Engineer: Start me with the chemical problem this site poses.

Analyst: The target is the ribosomal processing cysteine protease Prp from Peptoniphilaceae, perhaps one domain of it. The site is mostly helical and mixes two characters. Greasy and aromatic side chains such as I31, I38, L39, F45, F87 and L94 want to be covered by nonpolar groups, while acids, among them D30, D49, D55, D63 and E64, want a positive or hydrogen-bonding partner. A binder has to satisfy both at once.

Engineer: Here are the sequences, beginning with the target: MTNIKIYKRDLNYMGFESKGHADYEDGEYDIVCAAISILTQTLYFNLIDNCNIADSSIDSKQDEGYLKILLKDNVENNEGVQNSFNFMIKGLELLKAQYSKYFKLEIMEVQ

Engineer: And the three-helix minibinder we start from: QSERAEEAFSALFDRFRRFFGGDPERFERIFSKAVRLVVRTLRRAARELPDNSDERRELRRFIRSAYDVHFLQLRRLLDAQ

Computed backbone of the complex, before any changes:
């Protein structure tokens, strides 16, 4: 099972944490796990490439089956950044509607 | 811009390569299906947006980025052979 937490401060998404791994060979779980990974990596790529967010404004921690991204320096106030989070979250919500047994999705308020 | 994102992304790629035991054919098979699922899912969401909206245009850019991510993963996998 993959666990996704989306971090929100006030009205703005500002990060996420993804825990889980693809270790099955039966196909469907591995495909869904990879799809979640593609969505989260596409967010990261889009923040840097299309939103022009500096690497120094993104705190990231990466490990086997783990990715955490936190924005700092108030860069989350950018409309393009919020749109990018909304697109990733919409993708995750639609996947969860079909594959709910494979992952958990939560939105968490932070300070 | 693309080069900055590619450099930052390379460390993330190694994480997913290790999950599949360095088997490039298994990796490509699973991730090709996964990117198609992601793109199909996001295209469904895009059809719910007005044709001329800024939001629909931005979602199409986000979908293009998902293809770029997959291409980068595949290219790095083939280079590692």
């Amino acid at each position: 099972m993959t666990n996704i937490k989306i971090y929100k401060r006030d009205l703005n998404y500002m990060g996420f944490e993804s825990k889980g791994h693809a270790d099955y060979e039966d196909g469907e779980y591995d495909i869904v796990c990879a799809a979640i990974s593609i969505l989260t990596q596409t967010l990261y790529f889009n923040l840097i490439d299309n939103c022009n967010i500096a690497d120094s404004s993104i705190d990231s921690k990466q490990d086997e089956g783990y990715l955490k991204i936190l924005l700092k320096d108030n860069v989350e106030n950018n409309e393009g950044v919020q749109n990018s989070f909304n697109f990733m979250i919409k993708g995750l919500e639609l996947l969860k509607a079909q594959y709910s047994k494979y992952f958990k999705l939560e939105i968490m308020e932070v300070q | 811009q693309s080069e900055r994102a590619e450099e930052a992304f390379s460390a993330l790629f190694d994480r997913f390569r290790r999950f599949f035991g360095g088997d490039p054919e298994r990796f490509e098979r699973i991730f090709s299906k996964a990117v198609r699922l992601v793109v199909r899912t996001l295209r469904r969401a895009a059809r719910e947006l007005p044709d001329n909206s800024d939001e629909r245009r931005e979602l199409r850019r986000f979908i293009r980025s998902a293809y770029d991510v997959h291409f980068l993963q595949l290219r790095r996998l083939l280079d590692a052979q």

Analyst: Keep in mind that every structure here is predicted, and every change in binding is a model's score of such a structure, not a measurement.

Engineer: The first candidate carries L49->F + L72->M. L49 is in a loop of the binder and touches nothing steadily; L72, in helix 3, lies against the target's F45. What happens?

Analyst: This pair is expected to hurt, so the start remains the running best. F49 gains the target's F87, but M72 loses F45. Binder R4, near the start of helix 1, also lets go of I48 and the backbone of I53. The losses may outweigh the new aromatic contact, though the two swaps can't be separated.

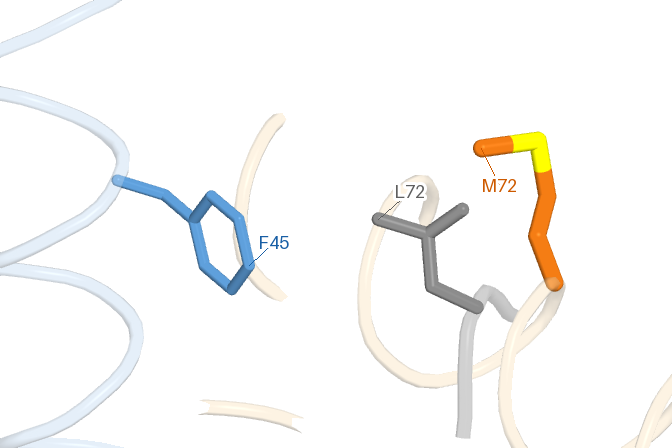
Close-up of L72->M near the target's F45, with the old side chain in gray, the new one in orange and the target in blue. Only one of the repeated predictions is pictured each time, with dashes for its possible hydrogen bonds; only those that persist from model to model count as bonds in the text.

Engineer: Next is F62->N, in the middle of helix 3. What does F62 do now?

Analyst: It sits among the target's T42, L43, N46, S84, F87 and M88, and replacing it is expected to hurt. N62 keeps only F87. A small polar side chain probably can't replace a large aromatic one in so greasy a pocket. The start stays in place.

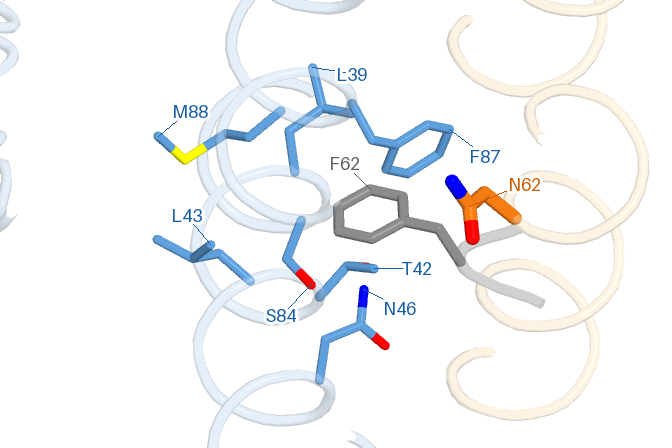
Close-up of F62->N with the target's L39, T42, L43, N46, S84, F87 and M88.

Engineer: Now V35->A, in helix 2, where the valine rests on the target's I38.

Analyst: Little change is expected, and the running best stands. A35 only grazes I38, and some helix 1 contacts shift as well. Since trimming the side chain costs so little, V35 probably contributes little to binding.

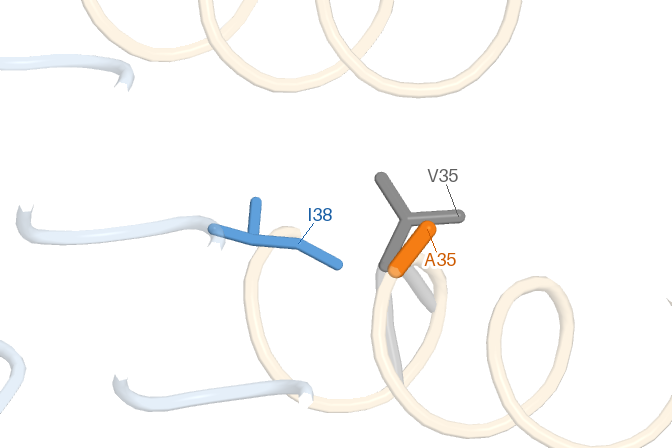
Close-up of V35->A beside the target's I38.

Engineer: The next candidate is F16->L + A34->L. F16 is in the loop after helix 1, against the target's S37; the binder's A34 is in helix 2, against the target's I31, A34 and A35.

Analyst: A large loss is predicted, and the start is kept. The model doesn't settle on a trustworthy placement for this version, so there are no new contacts to interpret. Extra bulk at the binder's A34, where helices meet closely, is one possible cause, but F16 changed too.

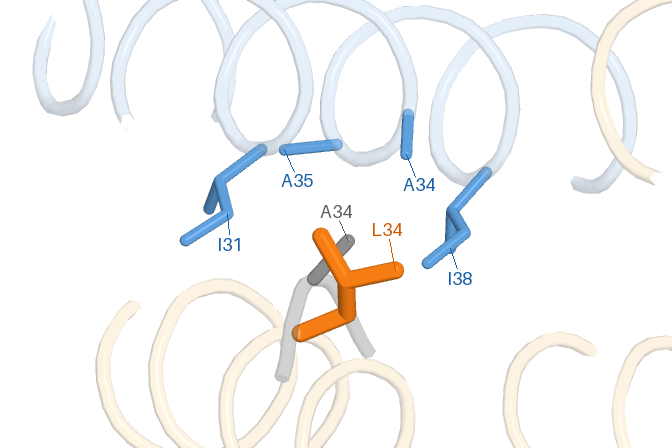
Close-up of A34->L with the target's I31, A34, A35 and I38.

Engineer: Then F31->V + A66->Y. F31, in helix 2, covers the target's I38, and A66, in helix 3, touches T42.

Analyst: Together they are expected to hurt badly, and the start carries on. Y66 holds T42 and adds I38, yet V31 loses its steady contact. Valine is smaller than phenylalanine and may not reach I38, but the pair doesn't show which swap does the damage.

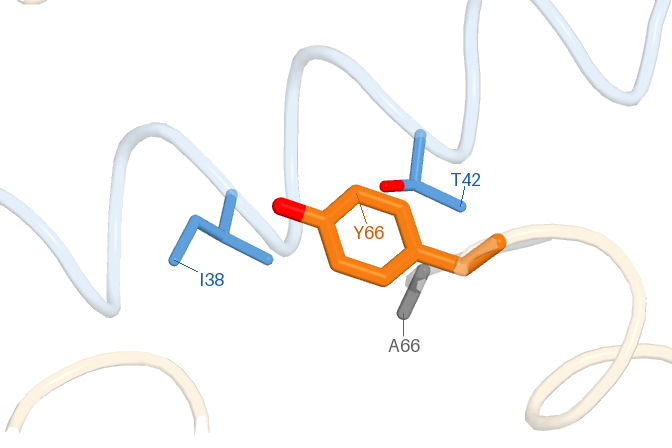
Close-up of A66->Y with the target's I38 and T42.

Engineer: Consider E7->R + D14->N. E7 is in helix 1 and D14 in the loop after it, and neither has a steady target contact.

Analyst: The pair is expected to help, and it becomes the running best. The new side chains don't touch the target either. Nearby, E6 and F9 now reach the target's F45, while A8 trades Y44 for D55. Both swaps remove negative charge from the binder, which may ease repulsion from this acidic surface; which of them matters is unknown.

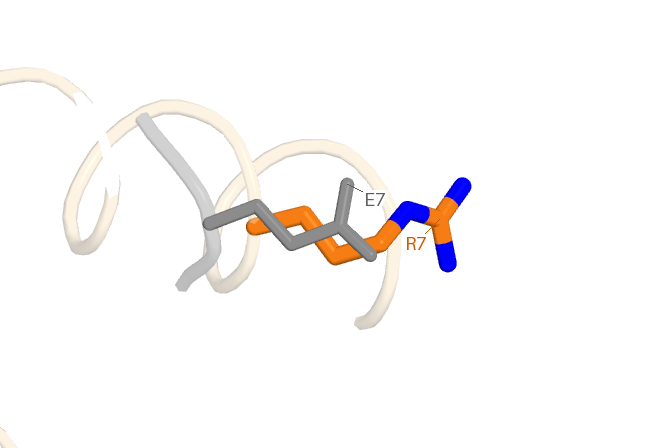
Close-up of E7->R, with no target residue near enough to be drawn.

Engineer: On that background, F16->M alone. F16 now makes only marginal contact with the target's S37 and Q41.

Analyst: It is expected to hurt, so the E7->R + D14->N design is retained. M16 finds the target's A34, but A5 loses D49 and E6 loses F45. The aromatic ring may help hold this loop in place, because its own contacts are too slight to explain the loss.

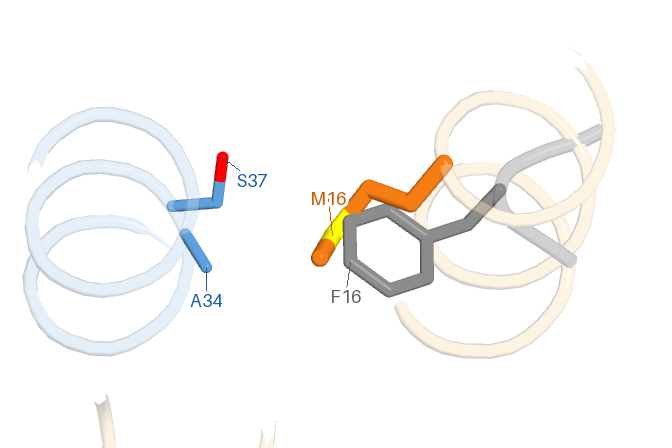
Close-up of F16->M with the target's A34 and S37, the old binder laid onto the new pose.

Engineer: What about A45->I, toward the end of helix 2? The alanine touches the target's K90.

Analyst: That swap is expected to help, and it joins the running best. I45 keeps K90 and adds L94, while neighboring T41 picks up G91. A larger nonpolar side chain probably covers more of this greasy patch.

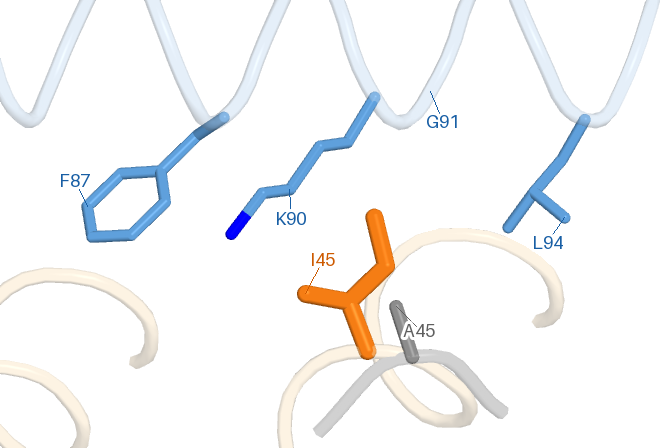
Close-up of A45->I with the target's F87, K90, G91 and L94.

Engineer: Now E58->Q in helix 3, which removes a charge. E58 hydrogen-bonds to the target's N83 and lies on F87.

Analyst: Hardly any difference is expected, and the running best doesn't move. Q58 keeps both contacts, so the negative charge itself seems to matter little here. Elsewhere, R17 loses E64 and S65 loses its hydrogen bond to N46, at no clear predicted cost.

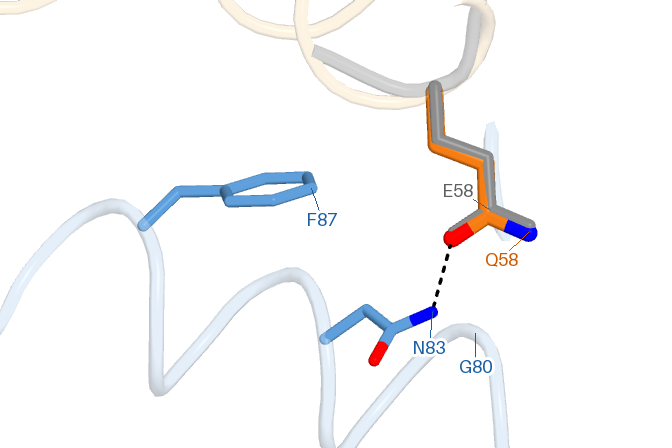
Close-up of E58->Q with the target's G80, N83 and F87.

Engineer: Back to the first loop with R15->Y + F16->M. R15 just brushes the target's Q62, and F16 has no steady contact in this comparison.

Analyst: The pair is expected to hurt badly, so the running best is unchanged. Y15 gains the target's E64 and G65, and M16 gains S37, but R4 loses its hydrogen bonds to the backbone of I48 and I53. F16->M was already unfavorable by itself; what R15->Y adds can't be isolated.

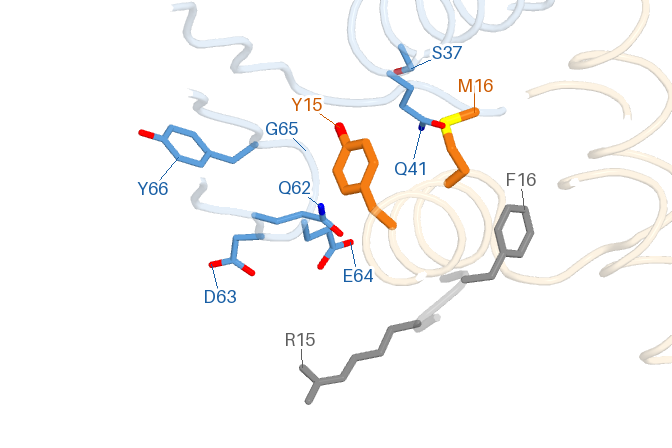
Close-up of R15->Y + F16->M with the target's S37, Q41, Q62, D63, E64, G65 and Y66, the old binder laid onto the new pose.

Engineer: Next, A8->I + D68->R. A8, in helix 1, touches the target's D55. D68, in helix 3, lies on F45 but is uncomfortably near D49, another acid.

Analyst: Even so, the combination is expected to hurt, and the running best holds. R68 does form a salt bridge with D49, and I8 gathers Q41, Y44, Q62 and L67. But the whole binder shifts, and R4 gives up I48 and I53. Bulk at A8 may push helix 1 out of place, though D68->R could share the blame.

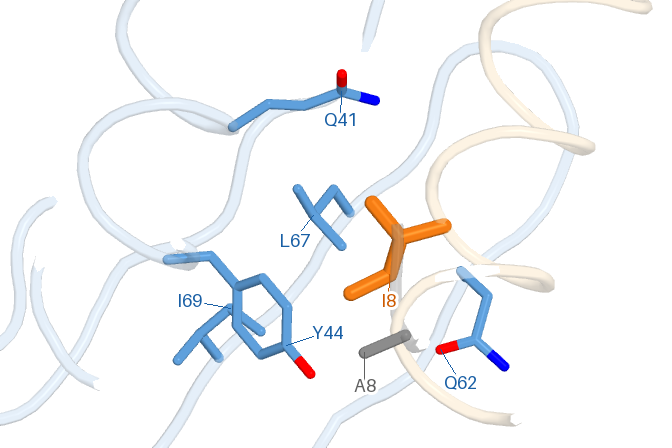
Close-up of A8->I with the target's Q41, Y44, Q62, L67 and I69, the old binder laid onto the new pose.

Engineer: And A8->K + R17->H? R17, in the first loop, pairs with the target's D63 and lies on E64.

Analyst: Binding is expected to suffer here too, so this one isn't carried forward. K8 makes a salt bridge with D55, but H17 has no steady contact, and R4 again leaves I48 and I53. A long side chain at position 8 may crowd the helix, as isoleucine might, but neither was tried alone.

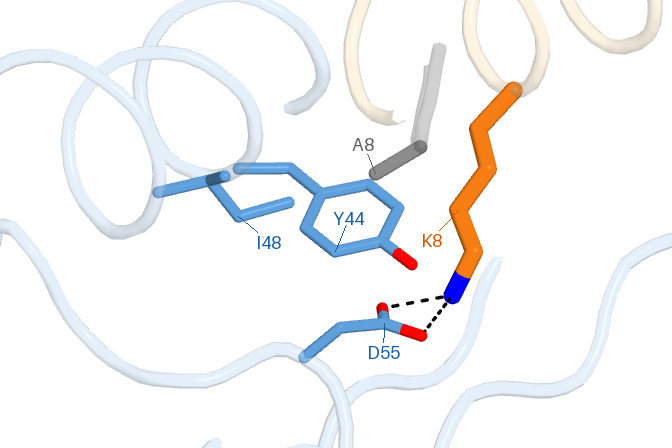
Close-up of A8->K with the target's Y44, I48 and D55.

Engineer: Try R17->H again, now with V35->A, where the valine grazes the target's I38.

Analyst: The prediction is roughly level, and the running best remains. H17 loses both D63 and E64, and A35 still only grazes I38. The R17 salt bridge may therefore be worth little, perhaps because it sits at the polar edge of the site.

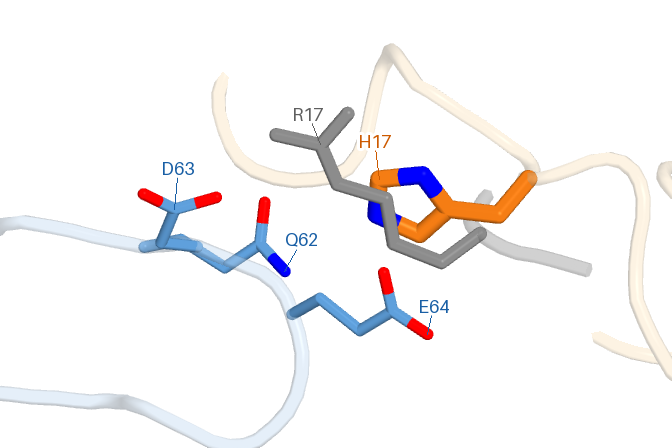
Close-up of R17->H with the target's Q62, D63 and E64.

Engineer: R26->L + L59->V next. R26, in helix 2, forms a salt bridge with the target's D30; L59, in helix 3, rests on F87.

Analyst: This is expected to hurt a great deal, leaving the running best as it was. L26 can't pair with D30 and merely brushes Y24, while V59 stays on F87. Losing a charge pair is a plausible cost, but L59->V may contribute as well.

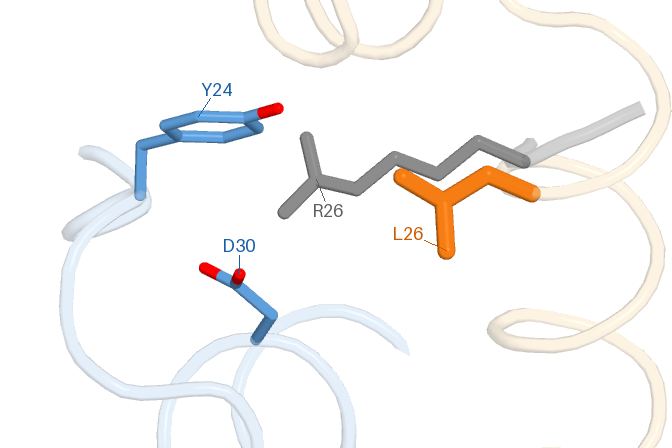
Close-up of R26->L with the target's Y24 and D30.

Engineer: Then F13->Y + V35->W. F13, in helix 1, covers the target's Q41, Q62 and L67.

Analyst: A severe drop is predicted, and the running best survives. W35 gains firmer contact with I38, but the binder shifts and Y13 ends up with no steady contact. The added hydroxyl may sit poorly in a greasy spot, or the bulky tryptophan may force the move; the pair leaves that open.

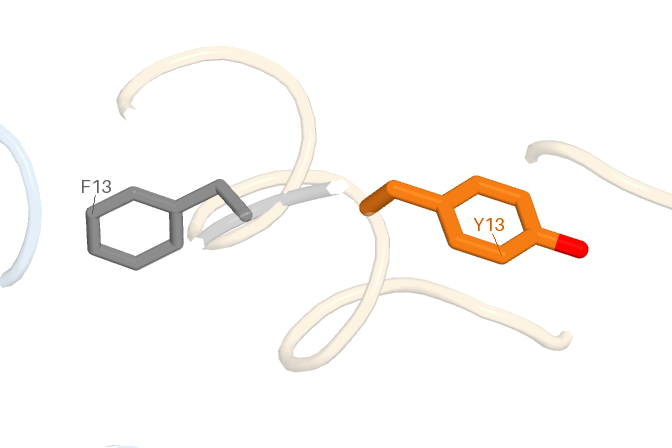
Close-up of F13->Y, the old binder laid onto the new pose, with no target residue near enough to be drawn.

Engineer: Let's isolate L59->V.

Analyst: On its own it is expected to hurt badly, so L59 stays. V59 still touches F87, yet R4 loses the backbone of I48 and I53. The smaller side chain may fill this spot less well, though the listed contacts hardly account for so large a drop.

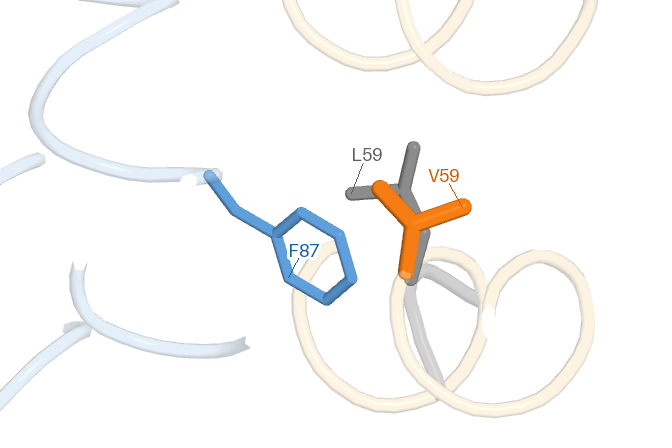
Close-up of L59->V with the target's F87.

Engineer: And in the other direction, L59->F?

Analyst: Also expected to hurt badly, and the running best is kept. F59 remains on F87, while A5 loses D49 and E6 loses F45. With both a smaller and a larger side chain disfavored, the position probably accepts only a narrow range of sizes.

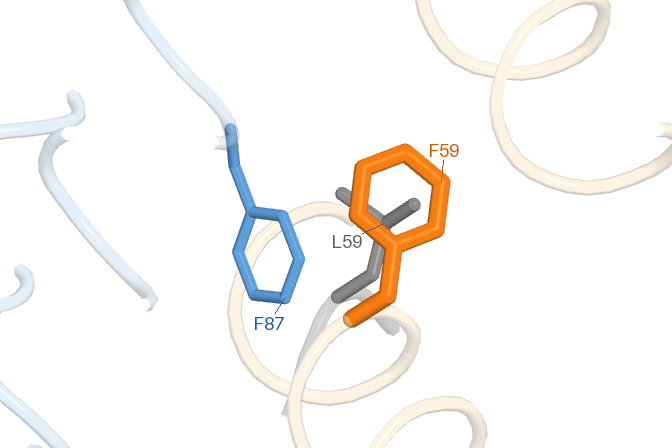
Close-up of L59->F with the target's F87.

Engineer: So which design comes out on top?

Analyst: The start plus E7->R, D14->N and A45->I, predicted to be far better than the start itself: QSERAERAFSALFNRFRRFFGGDPERFERIFSKAVRLVVRTLRRIARELPDNSDERRELRRFIRSAYDVHFLQLRRLLDAQ

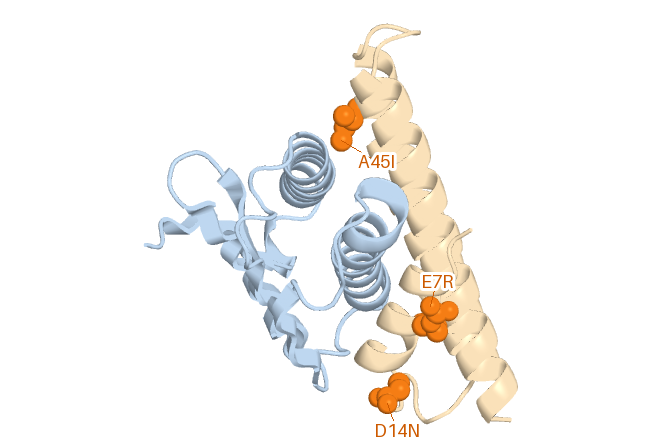
The whole final complex, target in pale blue and binder in pale orange, with the side chains that differ from the start as orange spheres.

Engineer: What does this target want from a binder?

Analyst: The predictions favor a nonpolar core with charge placed around it. In helix 3, F62 should stay large and aromatic to fill the pocket around the target's F87 and M88, and L59 should stay leucine. In helix 2, position 45 rewards a larger nonpolar side chain that reaches L94, while V35 can shrink to alanine at little cost.

F16 is better left aromatic than made methionine, even though it barely touches the target. R4 holds the backbone of I48 and I53 in the final model, and many weaker candidates lose those bonds, but R4 itself was never swapped. R26 looks worth keeping opposite D30, with the doubt that it was only changed alongside L59. R17 seems dispensable, and E58 works equally well as glutamine.

Less negative charge on the binder may suit this acidic surface, though E7->R and D14->N were only tested together. What to avoid is a polar side chain at F62, any change of size at L59 and, more tentatively, bulk at A8 or at the binder's A34. A new contact is not enough if the rest of the binder loses its place.